# Fitting a minibinder to an RNase H family protein

How does a small protein hold on to a surface where long, flexible, charged side chains lie beside tryptophan rings? Charges need partners, rings need cover, and any polar group pulled out of water needs a new hydrogen bond. That was the problem posed by this site on an RNase H family protein from Nitrobacteraceae.

The target sequence: MDNWYPEQPPRFVDAGEFEAVIYASDRPENSGAPGHSYAAFAIRRKGSTAYEIAAVGSDGDSEEYRGYAAAAVGAVEALSHKSKIVIRSHHKTIVSVFNDWMPGWKKNGWKRRNKQPIAAVEILQRFDAIVAERNIDVEPFECVAKDDPQFKAVFDRLAQKIDSMAKRDKP

The starting binder, 65 residues in three helices: MKNLTREEREKMQKELDPAFDKYDAAAERGDEKAMEKAKAEIRKVIEKFYGPEEVEYYFKGLFYD

Every structure and binding effect here was computed, so these are plausible guesses rather than measurements. Each step mutated the running best and was compared with it. Residues numbered up to 65 are the binder's, and higher numbers are the target's.

## Step 1: Met9 and Gln17

Methionine in place of Arg9, with glutamine in place of Asp17, was predicted to be neutral. In the first helix, Met9 still lay against the target's Asn99 and Pro140 but gave up arginine's salt bridge to Asp100. Gln17 turned a salt bridge with Lys107 into a hydrogen bond. Apparently neither charge was essential, perhaps because exposed ion pairs compete with water. The starting design stayed.

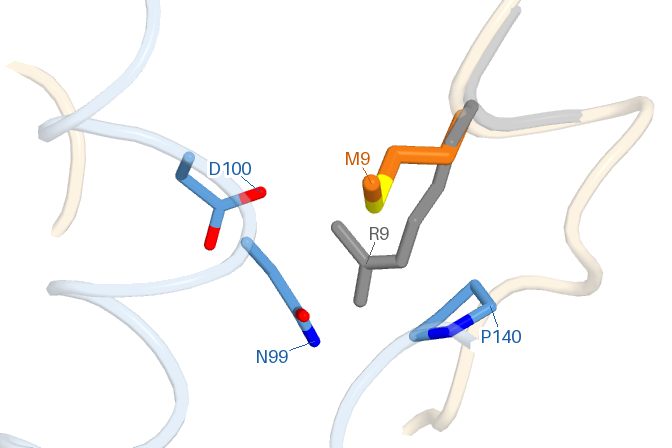
Methionine in place of Arg9 near Asn99, Asp100 and Pro140, with the old side chain gray, the new one orange and target residues blue. In every panel, a dashed line is a polar contact in that particular model; a bond that most other predictions lack is treated as absent in the text.

## Step 2: Leu9, Phe61 and Ser64

Leucine in place of Arg9, phenylalanine in place of Gly61 and serine in place of Tyr64 were together predicted to be deleterious. The variant could not be placed reliably on the target, so its contacts offered no explanation. Gly61, in the third helix, had sat just within reach of the target's Trp101 and Trp105. A ring might have crowded that spot, but any of the mutations could have been responsible, and none was kept.

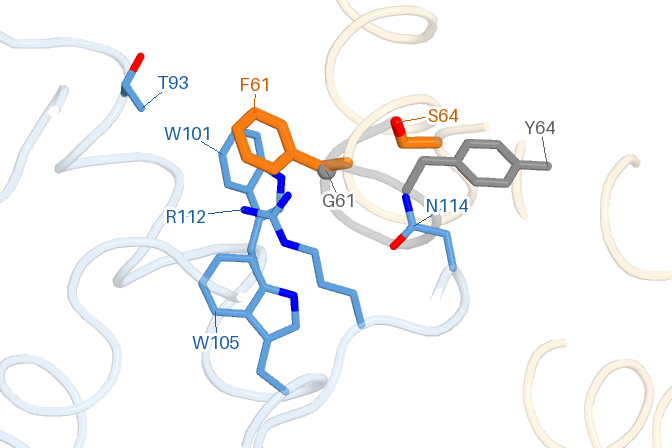
Phenylalanine in place of Gly61 and serine in place of Tyr64, laid onto the earlier pose near Trp101, Trp105, Arg112 and Asn114.

## Step 3: Arg58 and Val63

With arginine in place of Tyr58 and valine in place of Phe63, the design scored level with the running best. Tyr58 had rested on the target's Asp100, and arginine formed a salt bridge there instead. The shorter Val63 only grazed Arg113, which phenylalanine had covered. Elsewhere, Arg6 paired with Glu139 and the Leu62 backbone bonded to Arg113. Gains and losses may have cancelled, and the running best stood.

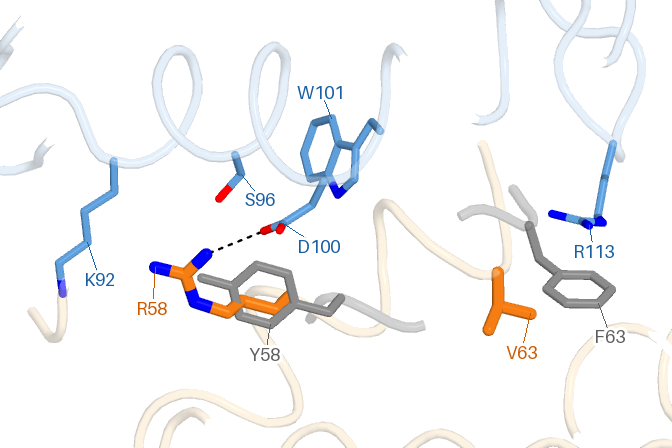
Arginine in place of Tyr58 and valine in place of Phe63, with Asp100, Trp101 and Arg113.

## Step 4: Ile3, Met13 and Arg57

Isoleucine in place of Asn3, methionine in place of Gln13 and arginine in place of Tyr57 left predicted affinity about the same. In the opening loop, Ile3 lost asparagine's hydrogen bond to the backbone of the target's Cys143. Position 13 remained peripheral. Arg57 traded packing on Lys92 and Trp101 for a hydrogen bond to Ser96 and a salt bridge to Asp100, while Glu54 let go of Lys92. The new bonds may have masked the losses. The set was dropped.

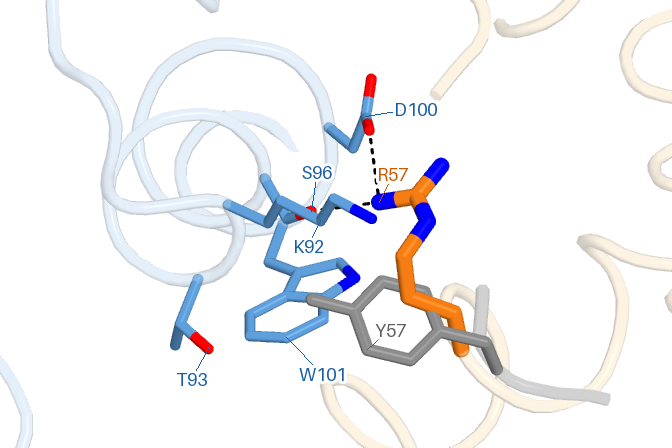
Arginine in place of Tyr57, with Lys92, Ser96, Asp100 and Trp101.

## Step 5: Ile57 and Leu63

Isoleucine in place of Tyr57 and leucine in place of Phe63 also came out neutral in the prediction. Ile57 hardly reached the target's Lys92 and Trp101, whereas Leu63 still lay against Arg113. At this stage, neither ring seemed indispensable. The starting design remained the running best.

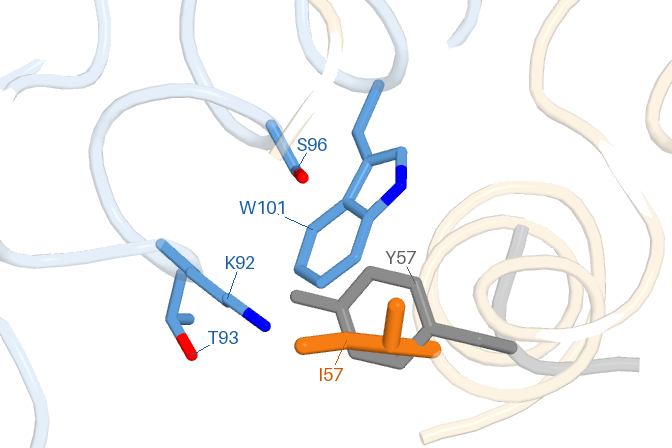
Isoleucine in place of Tyr57, near Lys92, Thr93, Ser96 and Trp101.

## Step 6: Phe62 and Gln64

Phenylalanine in place of Leu62, together with glutamine in place of Tyr64, was predicted to stabilize the complex greatly. Leu62, in the third helix, had packed on the target's Trp101, and phenylalanine extended that contact to Asp100. A flat ring plausibly covered the tryptophan better. In the tail, Gln64 lay along Arg112 and bonded to it through its side chain, keeping a backbone bond to Asn114. Tyr57 also gained a hydrogen bond to Ser96. The credit could not be divided, and both mutations entered the running best.

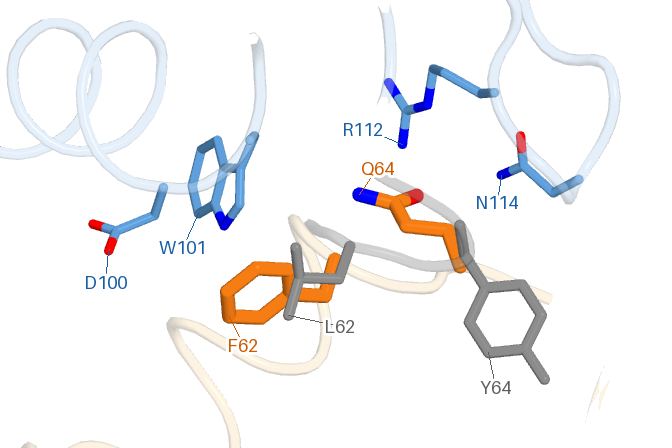
Glutamine in place of Tyr64 and phenylalanine in place of Leu62, with Asp100, Trp101, Arg112 and Asn114.

## Step 7: Gly17 and Leu64

Glycine in place of Asp17 and leucine in place of Gln64 were expected to reduce affinity. Gly17 lost the salt bridge to the target's Lys107, and glycine also tends to loosen a helix. Leu64 packed on Arg112 and Asn114 but had no polar side chain to offer them. Tyr57 and Arg6 lost hydrogen bonds too, although Arg9 gained one. Either mutation could have carried the cost, and both were discarded.

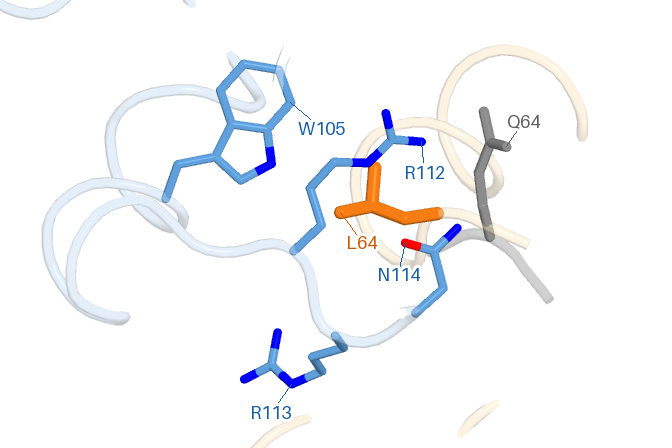
Leucine in place of Gln64, beside Arg112, Arg113 and Asn114.

## Step 8: Gly64

Glycine in place of Gln64, on its own, was predicted to be beneficial. Glutamine's bonds to the target's Arg112 and Asn114 disappeared, leaving only glancing contact. However, Tyr58 now packed on Trp101, the Gly61 backbone bonded to Trp105, and Phe62 made a backbone-to-backbone hydrogen bond with Arg113. A small, flexible residue probably let the neighbouring helix end settle closer. Gly64 was carried forward.

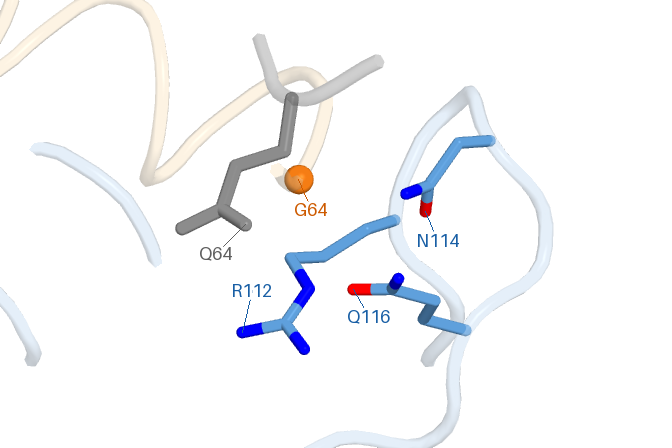
Glycine in place of Gln64, near Arg112, Asn114 and Gln116.

## Step 9: Trp20 and Ala24

Tryptophan in place of Phe20 and alanine in place of Asp24 scored far below the running best. These first-helix positions, with Tyr23, had surrounded the target's Arg113, supplying rings to lie against it and a carboxylate to balance its charge. Trp20 kept contact, but Ala24 lost the salt bridge, Tyr23 came away, and Phe63 lost a backbone bond to Asn114. The missing charge, the larger ring or both may have disrupted this cradle. Neither was retained.

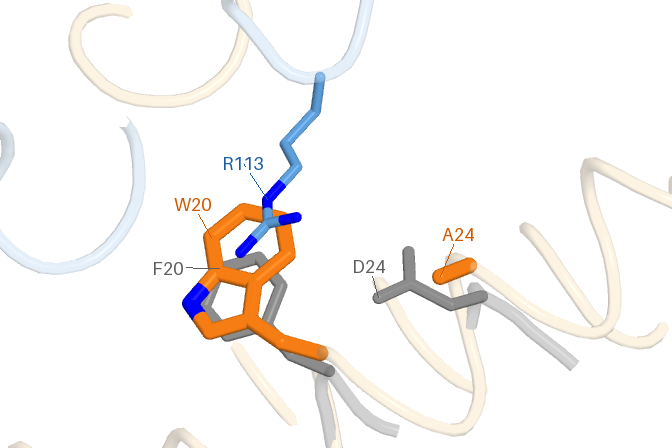
Tryptophan in place of Phe20 and alanine in place of Asp24, around Arg113.

## Step 10: His49 and Leu58

Histidine in place of Phe49, with leucine in place of Tyr58, was expected to enhance affinity. Position 49, in the second helix, had no lasting target contact before or after. Leu58 reproduced tyrosine's contacts with the target's Asp100 and Trp101. Tyr57 switched its hydrogen bonding from Ser96 to Thr93, and the new backbone bonds from step 8 vanished. The contacts did not clearly explain the gain. This became the running best.

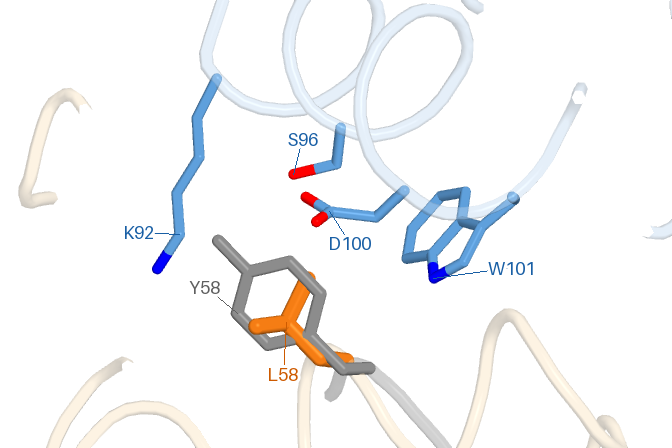
Leucine in place of Tyr58, with Ser96, Asp100 and Trp101.

## Step 11: Phe57, Tyr58 and Leu64

Phenylalanine in place of Tyr57, tyrosine in place of Leu58 and leucine in place of Gly64 were predicted to destabilize the complex. Phe57 kept its packing but, lacking a hydroxyl, lost the bonds to the target's Thr93. Tyr58 shifted its packing from Trp101 toward Ser96. Leu64 added contact with Arg112, Asn114 and Gln116, but restored bulk where glycine had been favored. The missing hydroxyl and the bulkier tail were both reasonable suspects. The running best was unchanged.

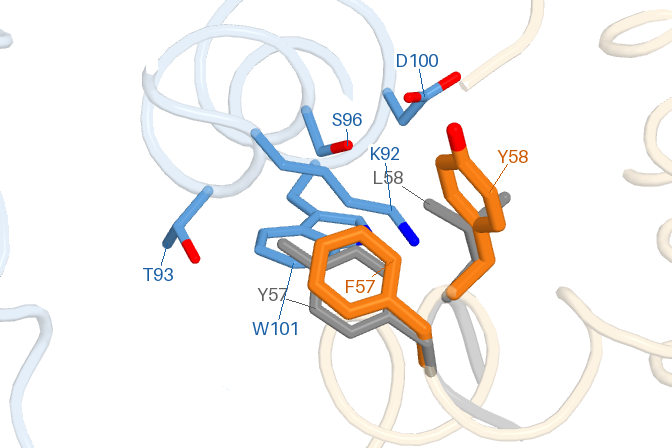
Phenylalanine in place of Tyr57 and tyrosine in place of Leu58, with Thr93, Ser96, Asp100 and Trp101.

## Step 12: Gln3 and Phe12

The prediction was neutral for glutamine in place of Asn3 and phenylalanine in place of Met12. Gln3 left the target's Glu142 but preserved the hydrogen bond to the Cys143 backbone, suggesting that either amide could serve. Phe12 merely brushed Asp100. Gln13 picked up contacts with Asp100 and Pro103, and Tyr57 swung back to Ser96. Neither mutation was adopted.

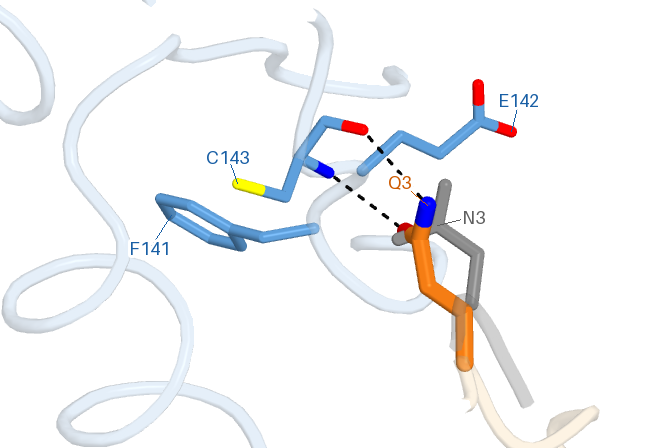
Glutamine in place of Asn3, beside Phe141, Glu142 and Cys143.

## Step 13: Ala47, Tyr58 and Met59

Alanine in place of Glu47, tyrosine in place of Leu58 and methionine in place of Phe59 scored above the running best. Tyr58 made the same contacts as leucine with the target's Asp100 and Trp101. Tyr57 moved from Thr93 to Ser96, and Phe62 withdrew from Asp100. Positions 47 and 59 had no stable target contact, so any contribution was presumably indirect, perhaps through the binder's own packing. The contacts left this gain unexplained, and all three mutations went forward.

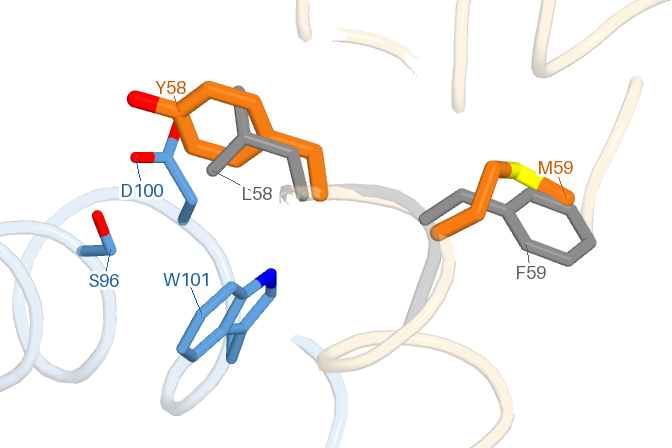
Tyrosine in place of Leu58 and methionine in place of Phe59, with Ser96, Asp100 and Trp101.

## Step 14: Ile57 and Ile62

Isoleucine in place of both Tyr57 and Phe62 was predicted to be strongly deleterious. Both still touched the target's Trp101, but Ile57 lost tyrosine's packing and hydrogen bonds at Lys92 and Ser96, and Tyr58 lost its backbone bond to Trp101. Ile57 had been tolerated in step 5, so either the ring at 62 mattered more or Tyr57 had grown more important since acquiring those bonds. The running best kept both rings.

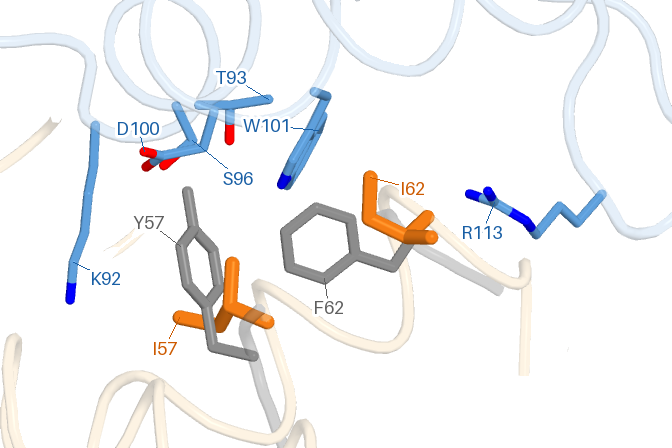
Isoleucine in place of Tyr57 and of Phe62, with Lys92, Ser96 and Trp101.

## Step 15: Ile3

Isoleucine in place of Asn3, this time alone, was expected to reduce affinity sharply. Packing on the target's Glu142 and the bond to the Cys143 backbone gave way to faint contacts. The third helix also changed its backbone bonding, losing links to Lys92 and Arg112 and gaining others to Trp105 and Arg113. The amide probably anchored this end of the binder. In step 4, the companion mutations or the different surrounding sequence may have hidden that cost. Asn3 stayed.

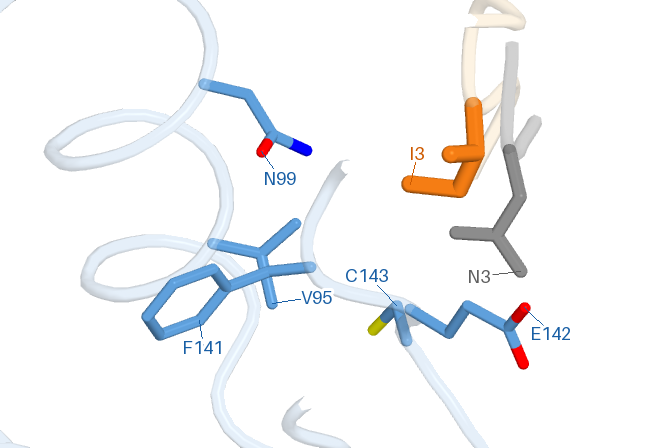
Isoleucine in place of Asn3, with Val95, Asn99, Phe141, Glu142 and Cys143.

## Step 16: Leu20

Leucine in place of Phe20 scored about the same as the running best. It scarcely touched the target's Arg113, while Asp21 gained a salt bridge to Lys107 and the Phe62 backbone bonded to Arg113. The ring therefore seemed dispensable with Asp24 present, though this did not settle which mutation had hurt in step 9. Phe20 was retained.

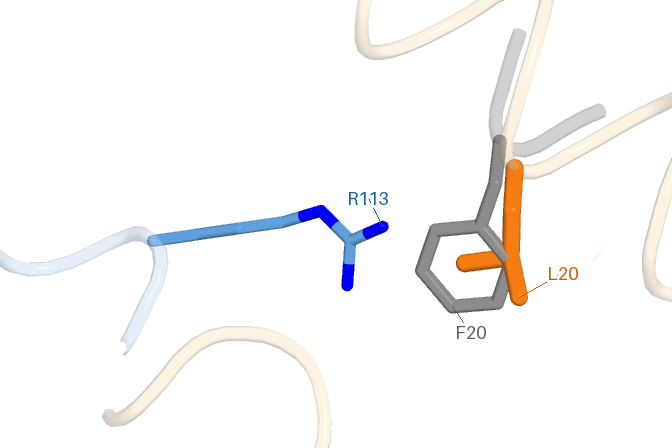
Leucine in place of Phe20, next to Arg113.

## Step 17: Tyr3

Tyrosine in place of Asn3 was predicted to destabilize the complex severely. The ring rested on the target's Cys143 without bonding to its backbone, and the third helix rearranged its bonds as in step 15. Tyrosine can form hydrogen bonds, but its hydroxyl presumably sat too far out to replace the amide. The mutation was set aside.

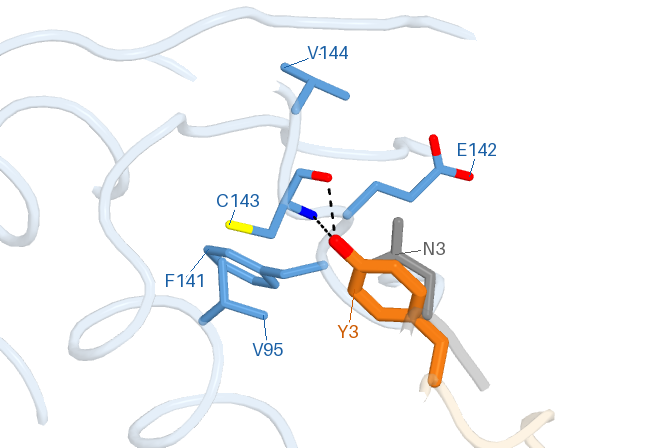
Tyrosine in place of Asn3, with Val95, Glu142, Cys143 and Val144.

## Step 18: Lys9

Lysine in place of Arg9 was predicted to be neutral. It reproduced the salt bridge to the target's Asp100, the hydrogen bond to the Asn99 backbone and the packing on Asn99 and Pro140. Either long, positive side chain appeared to fit, and arginine remained.

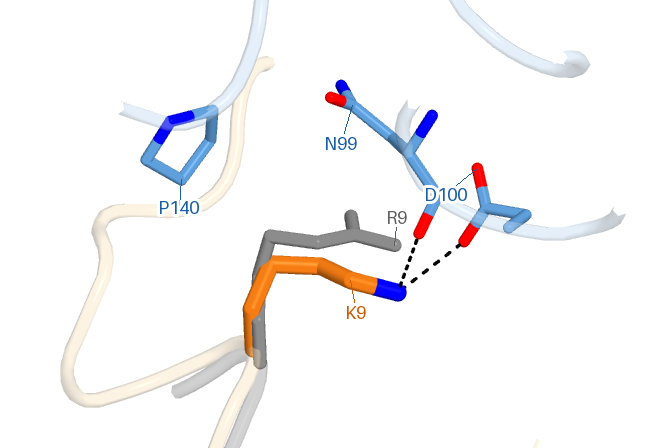
Lysine in place of Arg9, with Asn99, Asp100 and Pro140.

## The design and the target's preferences

The best design overall came from step 13: MKNLTREEREKMQKELDPAFDKYDAAAERGDEKAMEKAKAEIRKVIAKHYGPEEVEYYMKGFFGD

It scored far above the start, with a confidently predicted interface. It differed by Ala47, His49, Met59, Phe62 and Gly64, since position 58 had returned to tyrosine.

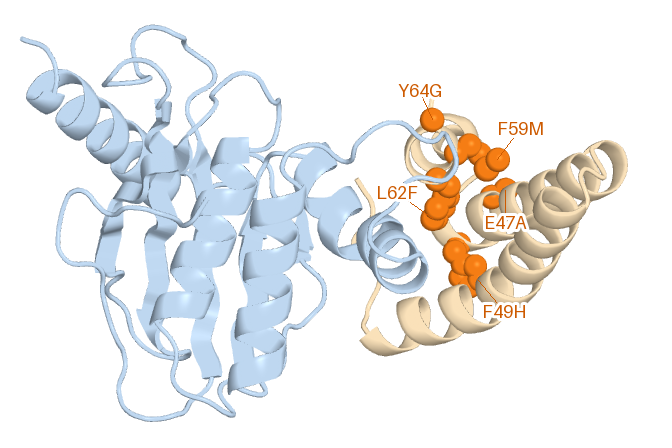
The whole final complex, with the target pale blue, the binder pale orange and side chains that differ from the start as orange spheres.

The predictions favored covering the target's Trp101 from the binder's third helix: phenylalanine at 62, tyrosine or leucine at 58, and at 57 a tyrosine whose hydroxyl could reach Ser96 or Thr93. At the target's Arg113, they favored keeping Asp24 and Tyr23, while leucine was tolerated at 20 or 63. The evidence for Phe62, Tyr57 and Asp24 came from combined mutations, and Tyr23 was never changed.

Single mutations gave the clearest preferences: an amide at position 3 to bond with the target's Cys143 backbone, and glycine over glutamine at 64. Position 9 accepted arginine or lysine, and methionine in one combination. Around these sat Arg6, paired with the target's Asp137 and Glu139, Glu54 with Lys92, and Tyr50 with Asp100, all untested.

The predictions argued against isoleucine or tyrosine at 3, against isoleucine at both 57 and 62, and against combining Trp20 with Ala24. Less firmly, they discouraged leucine at 64 and a bulky ring at 61.